Q: What surface of the target does this nanobody cover?

A: The target is the probable enoyl-CoA hydratase EchA17 from Actinomycetes. The binder covers a stretch of loops and short helices, plus a helical region near the C-terminus. The structures and binding effects described here are all computed, with no experimental measurement behind them.

Q: Here are the sequences, each numbered sequentially rather than by an antibody scheme.

Target: MTNETSLAVLVENRGHVAVITINRPEARNAVNSAVADGLGIALEEADQNPEIRAIVLTGSGDRSFCAGADLKAIASGEGISPTDPAHQKWGFAGVVSHSISTPVIAAVNGTALGGGTEIVLASDLAIAAERATFGLPEVKRGLIAGAGGAFRIVDALPKKVGMEILLTGRAISATHAAELGLINRVVPDADVVDAAIELAEEIAANAPLAVQASKRLARGIFDGGVPSEDAQWAANTKEIISVFSSKDAQEGPRAFAEKRAPKWRAQ

Starting binder: QVQLVESGGGLVQSGDSLRLSCTASGRTVTGYLMGWYRQAPGKRRELVADITYKGNTNYADSVKGRFTISRDNTKDTVYLQMNSLKPEDTAVYYCNAFSARYFTAYWGKGTQVTVSS

The predicted pose of the binder on its target:
Amino acid sequence: MTNETSLAVLVENRGHVAVITINRPEARNAVNSAVADGLGIALEEADQNPEIRAIVLTGSGDRSFCAGADLKAIASGEGISPTDPAHQKWGFAGVVSHSISTPVIAAVNGTALGGGTEIVLASDLAIAAERATFGLPEVKRGLIAGAGGAFRIVDALPKKVGMEILLTGRAISATHAAELGLINRVVPDADVVDAAIELAEEIAANAPLAVQASKRLARGIFDGGVPSEDAQWAANTKEIISVFSSKDAQEGPRAFAEKRAPKWRAQ
Amino acid sequence: QVQLVESGGGLVQSGDSLRLSCTASGRTVTGYLMGWYRQAPGKRRELVADITYKGNTNYADSVKGRFTISRDNTKDTVYLQMNSLKPEDTAVYYCNAFSARYFTAYWGKGTQVTVSS
């Protein structure tokens, strides 16, 4: 089947469940501005729709859930957050700072690296394909996990494990992620979306107002924000500005593109 | 909201110099990556130069040694000094600001630079 115009994000409602799919498989579902706009709007519209009681978020194709920020898009001067000023508060991918009451289940169909892992951390639940991997490799590129990964990963995992992932940039397997509680469970690769929909339907069978109130309490959502994270986001902003301005932040991506070892200057 | 206004474009002869400026308003651009892109007719928009808040610069190979980017953070302004201009430098030049805080990009409306032979 040939799509005349492929949208970067697809939405399909199945009863009380919205299935949202990142649709750039040729780019390993990396986030550019089109993905950020599409995801942000899809999440907001699902949350505003009283018939939608749970959301499944997945990636198109059989390789990647989301490879993170589209570095080619950034190099061309494109943002990786929503383009509408009213939506910029939603943050990276339109997701990581987007406080909605409707539960979100990540159906992690493959690799979730960098910003891809940060999207999973922003989700309420996660089911992963056996082939899926998780990681925050930004330090290997002279960067940091600036979309919440740096402070959320150590809440989602035992402290030393979270620190190891963050400081080494090492990925972990879906099986190991499940053992440690980063995700709810692992299923065969072909079953991941169906398993996530089944979990979403279980949530949707419960009282929607009680589900949404329980999520808000558990996540600290208050008046459309998460005040308990305000200090962490402020510190995150200071660290991103410092690191992004460094010579190492220029060297890392360059060395990667040139297929050579980076030469760190600590500047 | 950040609004970017470019100025300094015009028609010049090959070998001449020109200085572009871009001033941000609406919000200070502390911590932003500021840059210049250009787009010639029928071509894709391409990076010319960018500069971090701390002053680290990056240049396209085609302009290295001829163009210099600088910024004055007290005025929220970025400059592009263009020396030894060539007809190939003819393009609309756009100012860009990338927020490291929000991962968003802002664009100016552009200023025309035309270099006659």
């Amino acid at each position: 089947m040939t799509n005349e115009t492929s949208l970067a994000v697809l939405v399909e409602n199945r009863g009380h469940v919205a299935v949202i799919t990142i649709n750039r498989p040729e780019a390993r579902n990396a986030v550019n501005s089109a993905v950020a706009d599409g995801l942000g709007i899809a999440l907001e519209e699902a949350d505003q729709n009283p018939e939608i009681r749970a959301i499944v978020l997945t990636g198109s194709g059989d390789r990647s859930f989301c490879a993170g920020a589209d570095l080619k898009a950034i190099a061309s001067g494109e943002g990786i957050s929503p383009t509408d000023p009213a939506h910029q508060k939603w943050g990276f991918a339109g997701v990581v700072s987007h406080s909605i009451s409707t539960p979100v289940i990540a159906a992690v169909n493959g690799t979730a690296l960098g910003g891809g892992t940060e999207i999973v951390l922003a989700s309420d639940l996660a089911i992963a394909a056996e082939r899926a991997t998780f990681g925050l490799p930004e330090v290997k590129r002279g960067l940091i996990a600036g979309a919440g990964g740096a402070f959320r990963i150590v809440d989602a995992l035992p402290k030393k494990v979270g620190m190891e992932i963050l400081l080494t940039g090492r990925a972990i397997s879906a099986t190991h992620a499940a053992e440690l509680g980063l995700i709810n469970r692992v299923v065969p690769d072909a079953d991941v979306v169906d398993a996530a929909i089944e979990l979403a339907e279980e949530i949707a069978a419960n009282a929607p107002l009680a589900v949404q109130a329980s999520k808000r309490l558990a996540r600290g959502i208050f008046d459309g924000g998460v005040p308990s994270e305000d200090a962490q986001w402020a510190a995150n902003t200071k660290e991103i500005i410092s690191v992004f301005s460094s010579k190492d932040a220029q060297e890392g991506p360059r060395a990667f593109a040139e297929k050579r070892a980076p030469k760190w200057r600590a500047q | 909201q950040v609004q970017l206004v470019e100025s300094g474009g015009g028609l010049v002869q090959s070998g001449d110099s020109l200085r572009l400026s871009c001033t941000a308003s609406g919000r200070t651009v502390t911590g932003y990556l500021m840059g210049w892109y250009r787009q010639a007719p029928g071509k894709r928009r391409e990076l010319v130069a960018d500069i971090t808040y701390k002053g680290n610069t990056n240049y396209a190979d085609s302009v290295k040694g001829r163009f210099t980017i600088s910024r004055d953070n007290t005025k929220d302004t970025v400059y592009l000094q263009m020396n030894s201009l060539k007809p190939e430098d003819t393009a609309v030049y756009y100012c860009n600001a990338f927020s490291a805080r929000y991962f968003t990009a802002y664009w100016g409306k552009g200023t025309q630079v035309t270099v006659s032979s």

Step 1 makes F98->L, Y102->W and F103->I in the binder's CDR3. F98 rests on target F244, Y102's backbone hydrogen-bonds to S81, and F103 lies against I80, F92, G146 and A147, with backbone bonds to I80 and S81. Do these mutations give the target a stronger partner?

A: No, a far weaker one is predicted, with no reliable pose. Reshaping three aromatic residues may spoil the loop's fit, but none can be singled out.

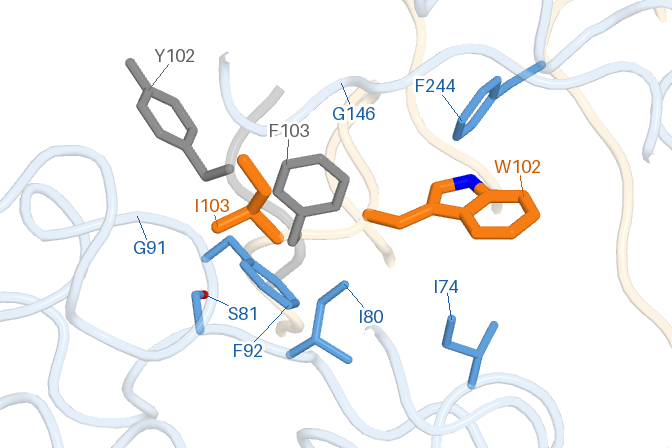
F103->I and Y102->W near target I80, S81 and F92, with old side chains gray, new ones orange and target residues blue. Dashes in these pictures mark polar contacts in a single prediction; the text goes by what most predictions agree on, which may be fewer bonds.

Q: Step 2 tries F103->Y alone, at that same contact with target I80 and F92. Is this a worse binder than the incumbent, still the starting design?

A: Yes, it is predicted to bind worse, and its placement is uncertain. Tyrosine adds only a hydroxyl, which probably sits badly among these nonpolar neighbors.

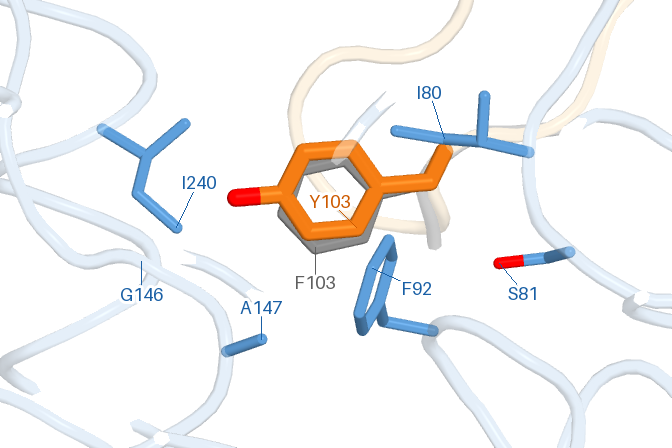
F103->Y beside target I80, F92, A147 and I240.

Q: Binder N58, in CDR2, only grazes target Q250 and R254. If I introduce N58->E in step 3, does binding go down?

A: Yes, predicted binding drops sharply, and no dependable pose emerges. An acid near arginine looks attractive on paper, and the sparse contacts do not explain the loss.

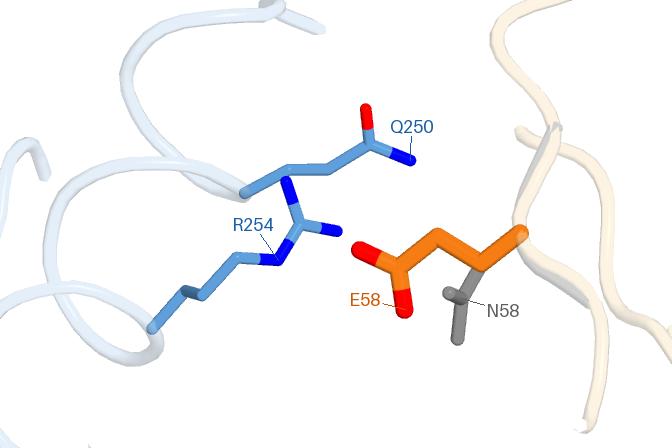
N58->E near target Q250 and R254, with the variant laid onto the earlier design's pose.

Q: Step 4 combines T52->S, N56->L and T57->G. Binder T52 rests on target S245, N56 hydrogen-bonds to the S245 backbone and meets K247, and T57 brushes Q250. Does the target gain a stronger partner?

A: No, an equivalent one in the prediction, so the incumbent stays. S52 still meets S245, while L56 swaps the hydrogen bond for packing on S246 and K247. Binder Y102 gains K89, but F98 and A100 lose F244. The changes may cancel.

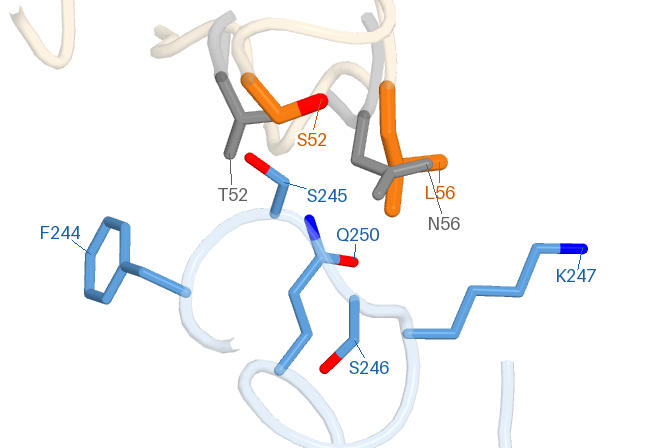
N56->L and T52->S beside target S245, S246 and K247.

Q: Step 5 is Y53->T, where the binder's tyrosine makes only faint contact with target S245. Is the result a worse binder?

A: Yes, it is expected to bind worse, with no settled pose. That faint contact hardly accounts for it, though the ring might support CDR2's shape.

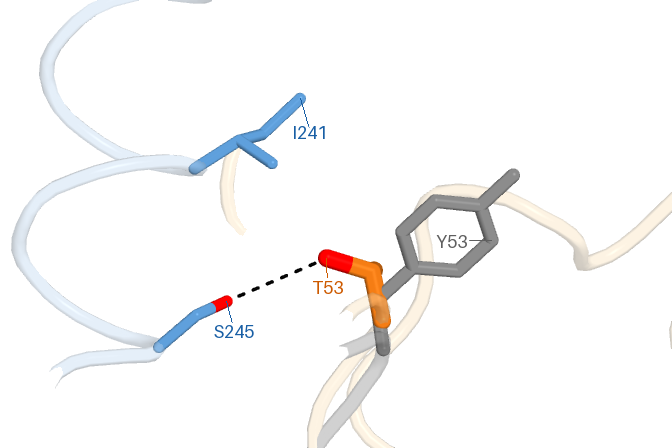
Y53->T near target I241 and S245.

Q: Step 6 joins Y53->T to F103->D and Y106->G. Besides the S245 contact and F103's nonpolar site, this involves binder Y106's hydrogen bond to target Q88. Does binding go down?

A: Yes, it falls steeply in the model, and the pose is unresolved. Burying a charge at 103 and removing the Y106 side chain could both be costly, and Y53->T is already unfavorable alone.

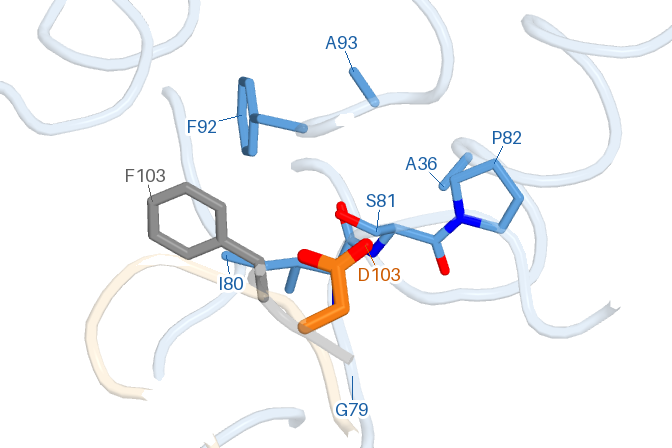
F103->D near target I80, S81 and F92, with the variant laid onto the earlier design's pose.

Q: Step 7 makes K54->N, F98->R and T104->A. These binder residues lie against target S245, F244 and Q88, respectively. Does that give the target a stronger partner?

A: Yes, a stronger one is predicted, and it becomes the incumbent. R98 hydrogen-bonds to the I74 backbone and lies against G77. A104 keeps Q88 and adds a backbone bond to S81, while N54 only skims S245. Binder A100 moves from F244 to I241 and Y102 gains Q88 and K89, although L33 loses F244 and Y37 its bond to A75. Arginine's reach toward a backbone carbonyl is a plausible benefit, but the three mutations share the credit.

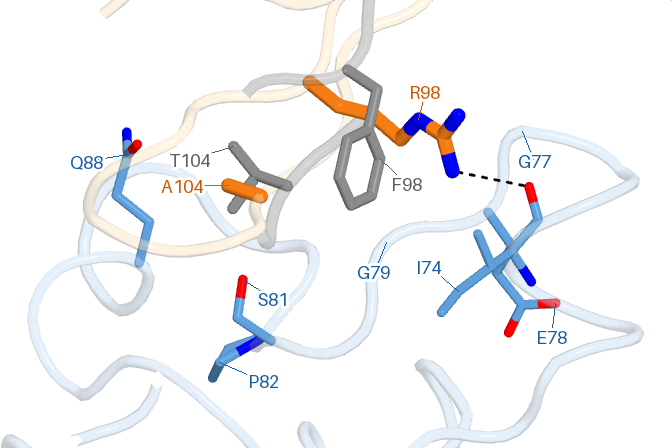
F98->R and T104->A near target I74, G77, S81 and Q88.

Q: Step 8 applies R98->T, Y102->V and A104->L to the new incumbent. Binder R98 bonds to target I74, while Y102 and A104 both contact Q88 and bond to S81 through their backbones. Is this a worse binder?

A: Yes, far worse by prediction, without a trustworthy pose. Threonine is probably too short to reach I74, valine offers less surface, and leucine may crowd the loop. Their separate effects are unknown.

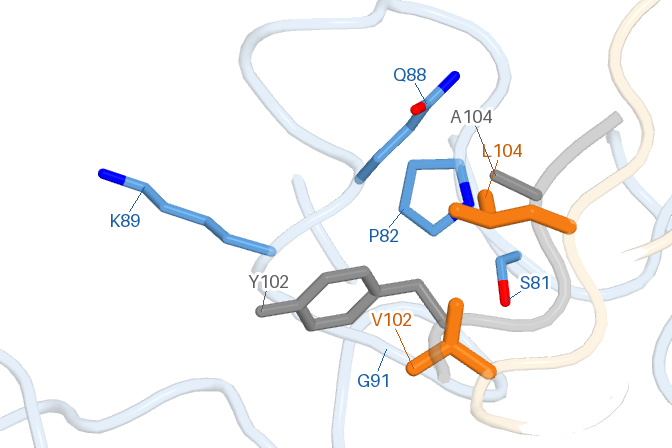
Y102->V and A104->L near target S81, Q88 and K89.

Q: Binder N54 skims target S245, and T57 and N58 brush Q250. If step 9 introduces N54->Y, T57->D and N58->L, does binding go down?

A: Yes, computed binding drops. Y54 settles against I241, but binder Y53 loses its own contact there and R98 loses its bond to I74. D57 and L58 remain marginal. The new ring may simply displace its neighbor, though it is not tested alone.

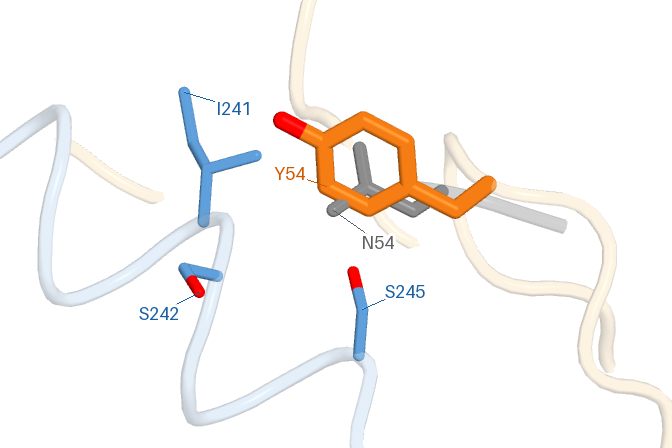
N54->Y near target I241, S242 and S245.

Q: Step 10 is F103->W. In the incumbent, binder F103 nestles among target I80, F92, G146, A147 and I240. Does tryptophan make a stronger partner?

A: No, the model gives an equivalent one, so F103 stays. W103 keeps the backbone bonds to I80 and S81 and all the packing except A147. The site seems to accept a larger, mostly nonpolar ring more readily than tyrosine's hydroxyl.

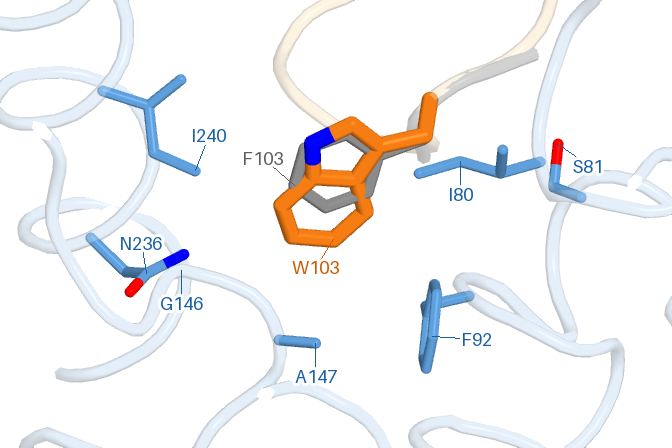
F103->W among target I80, F92, G146 and I240.

Q: Step 11 tries N54->V, at the binder's light contact with target S245. Does it bind worse than the incumbent?

A: No, it is predicted to bind about the same and is not kept. V54 sits more snugly on S245, but binder Y53 and A100 both lose I241, which may offset that.

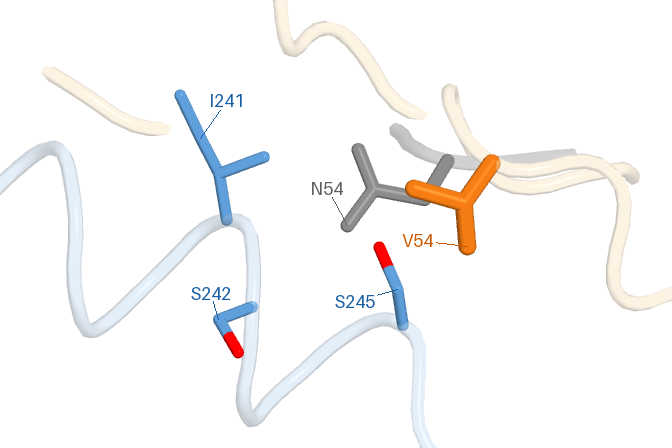
N54->V near target I241, S242 and S245.

Q: Step 12 makes L33->I, S99->N and F103->L. Binder L33 and S99 have no consistent target contact, while F103 occupies the site by I80 and F92. Does binding go down?

A: Yes, heavily in the prediction, and no pose is convincing. Leucine may fill that site less well than a flat ring, but the other mutations could also disturb the loops.

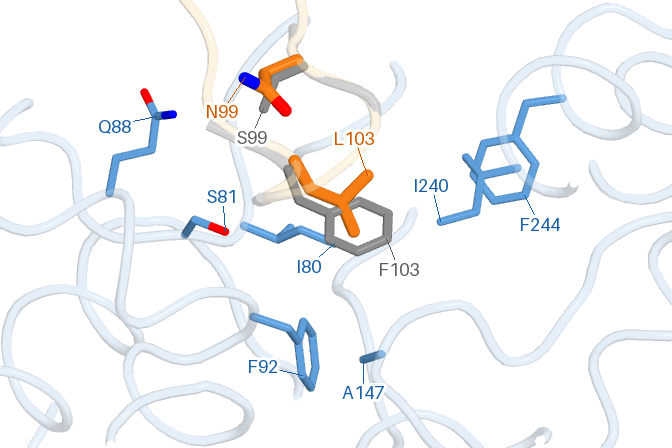
F103->L and S99->N near target I80, F92, I240 and F244.

Q: Step 13 is V29->S in CDR1, where the binder's valine has no lasting contact with the target. Does this give the target a stronger partner?

A: Yes, a stronger one is computed, and it takes over as incumbent. S29 makes no lasting contact either, so the interface does not explain the gain. A small polar residue may suit the loop's shape or exposure.

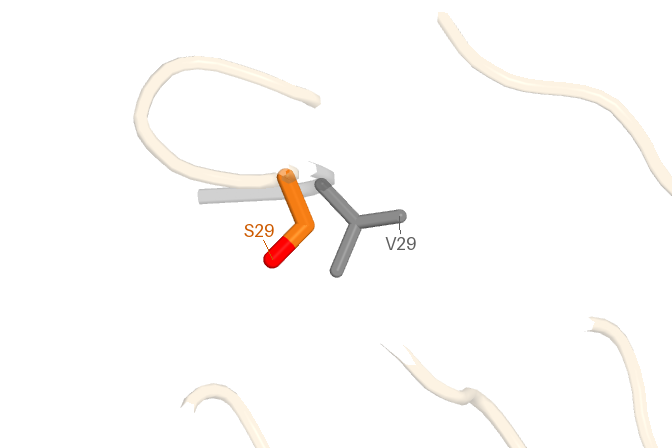
V29->S, with no target residue close enough to be drawn.

Q: Step 14 makes T52->I, where binder T52 rests on target S245. Is the binder worse for it?

A: Yes, it is expected to bind worse, although I52 still touches S245. Serine is tolerated here among step 4's mutations, so a small hydroxyl-bearing residue probably suits this polar spot better than a bulkier hydrocarbon.

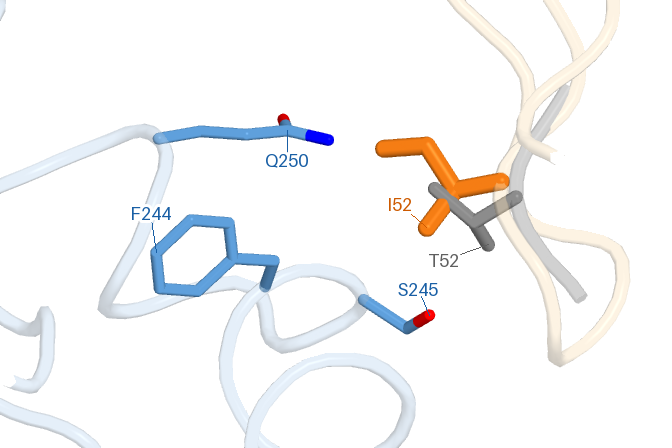
T52->I beside target F244, S245 and Q250.

Q: Binder N56 hydrogen-bonds to the backbone of target S245. If I introduce N56->Y in step 15, does binding go down?

A: No, predicted binding holds steady, and the incumbent remains. Y56 lies against S246 and K247, and binder F103 gains F244. As with leucine earlier, packing appears to compensate for the hydrogen bond.

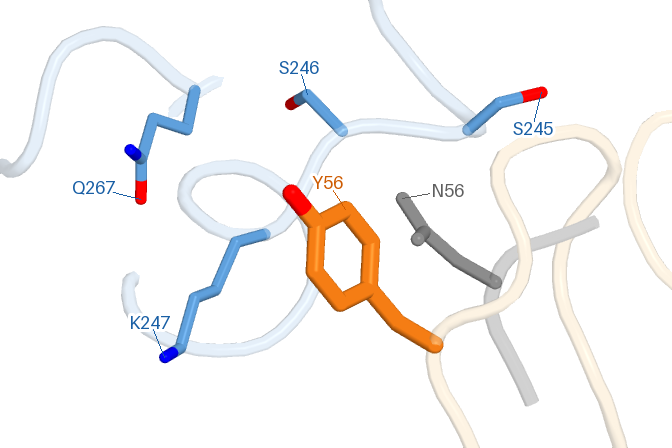
N56->Y beside target S245, S246 and K247.

Q: Step 16 is G31->F, at a CDR1 glycine with no regular target contact. Does the target get a stronger partner?

A: Yes, a stronger one is predicted, and it becomes the incumbent. F31 itself makes no regular contact. However, binder T30 now meets I241, Y53's backbone bonds to S245 and F103 reaches F244, while Q1 leaves P85. Replacing flexible glycine may steady CDR1 and position its neighbors.

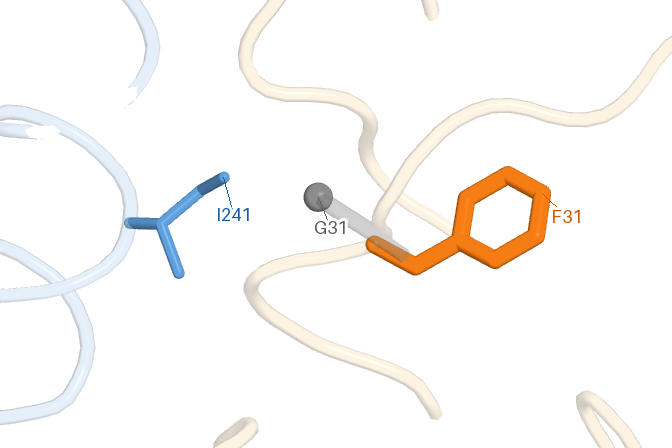
G31->F near target I241.

Q: Which design is best overall?

A: That one, carrying V29->S, G31->F, K54->N, F98->R and T104->A. It is predicted to bind far better than the start, with a confidently modelled interface.

Final binder: QVQLVESGGGLVQSGDSLRLSCTASGRTSTFYLMGWYRQAPGKRRELVADITYNGNTNYADSVKGRFTISRDNTKDTVYLQMNSLKPEDTAVYYCNARSARYFAAYWGKGTQVTVSS

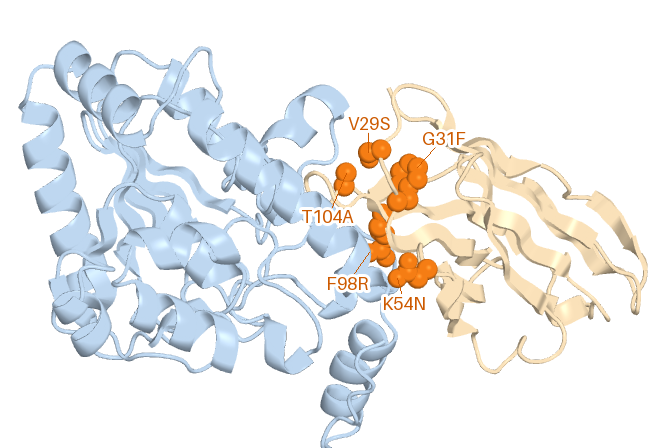
The final complex, with the target pale blue, the binder pale orange and side chains that differ from the start as orange spheres.

Q: So what does this target want from a binder?

A: The predictions favor phenylalanine or tryptophan at binder position 103, against the nonpolar site around target I80, G146 and I240. Nearby, binder Y102, A104 and Y106 gather on Q88, and the CDR3 backbone bonds to S81. The target's backbone at I74, A75 and G77 takes hydrogen bonds from binder R98, Y37 and N96, though R98 and A104 help only as part of a combined change.

Around target I241 and S245, the models favor a small hydroxyl-bearing residue at binder 52 and tyrosine at 53, with more freedom at 56 and some at 54. In CDR1, S29 and F31 appear to help indirectly.

The predictions disfavor tyrosine at 103, isoleucine at 52, threonine at 53 and glutamate at 58. Every combination that removes the ring at 103 also fares much worse in the models.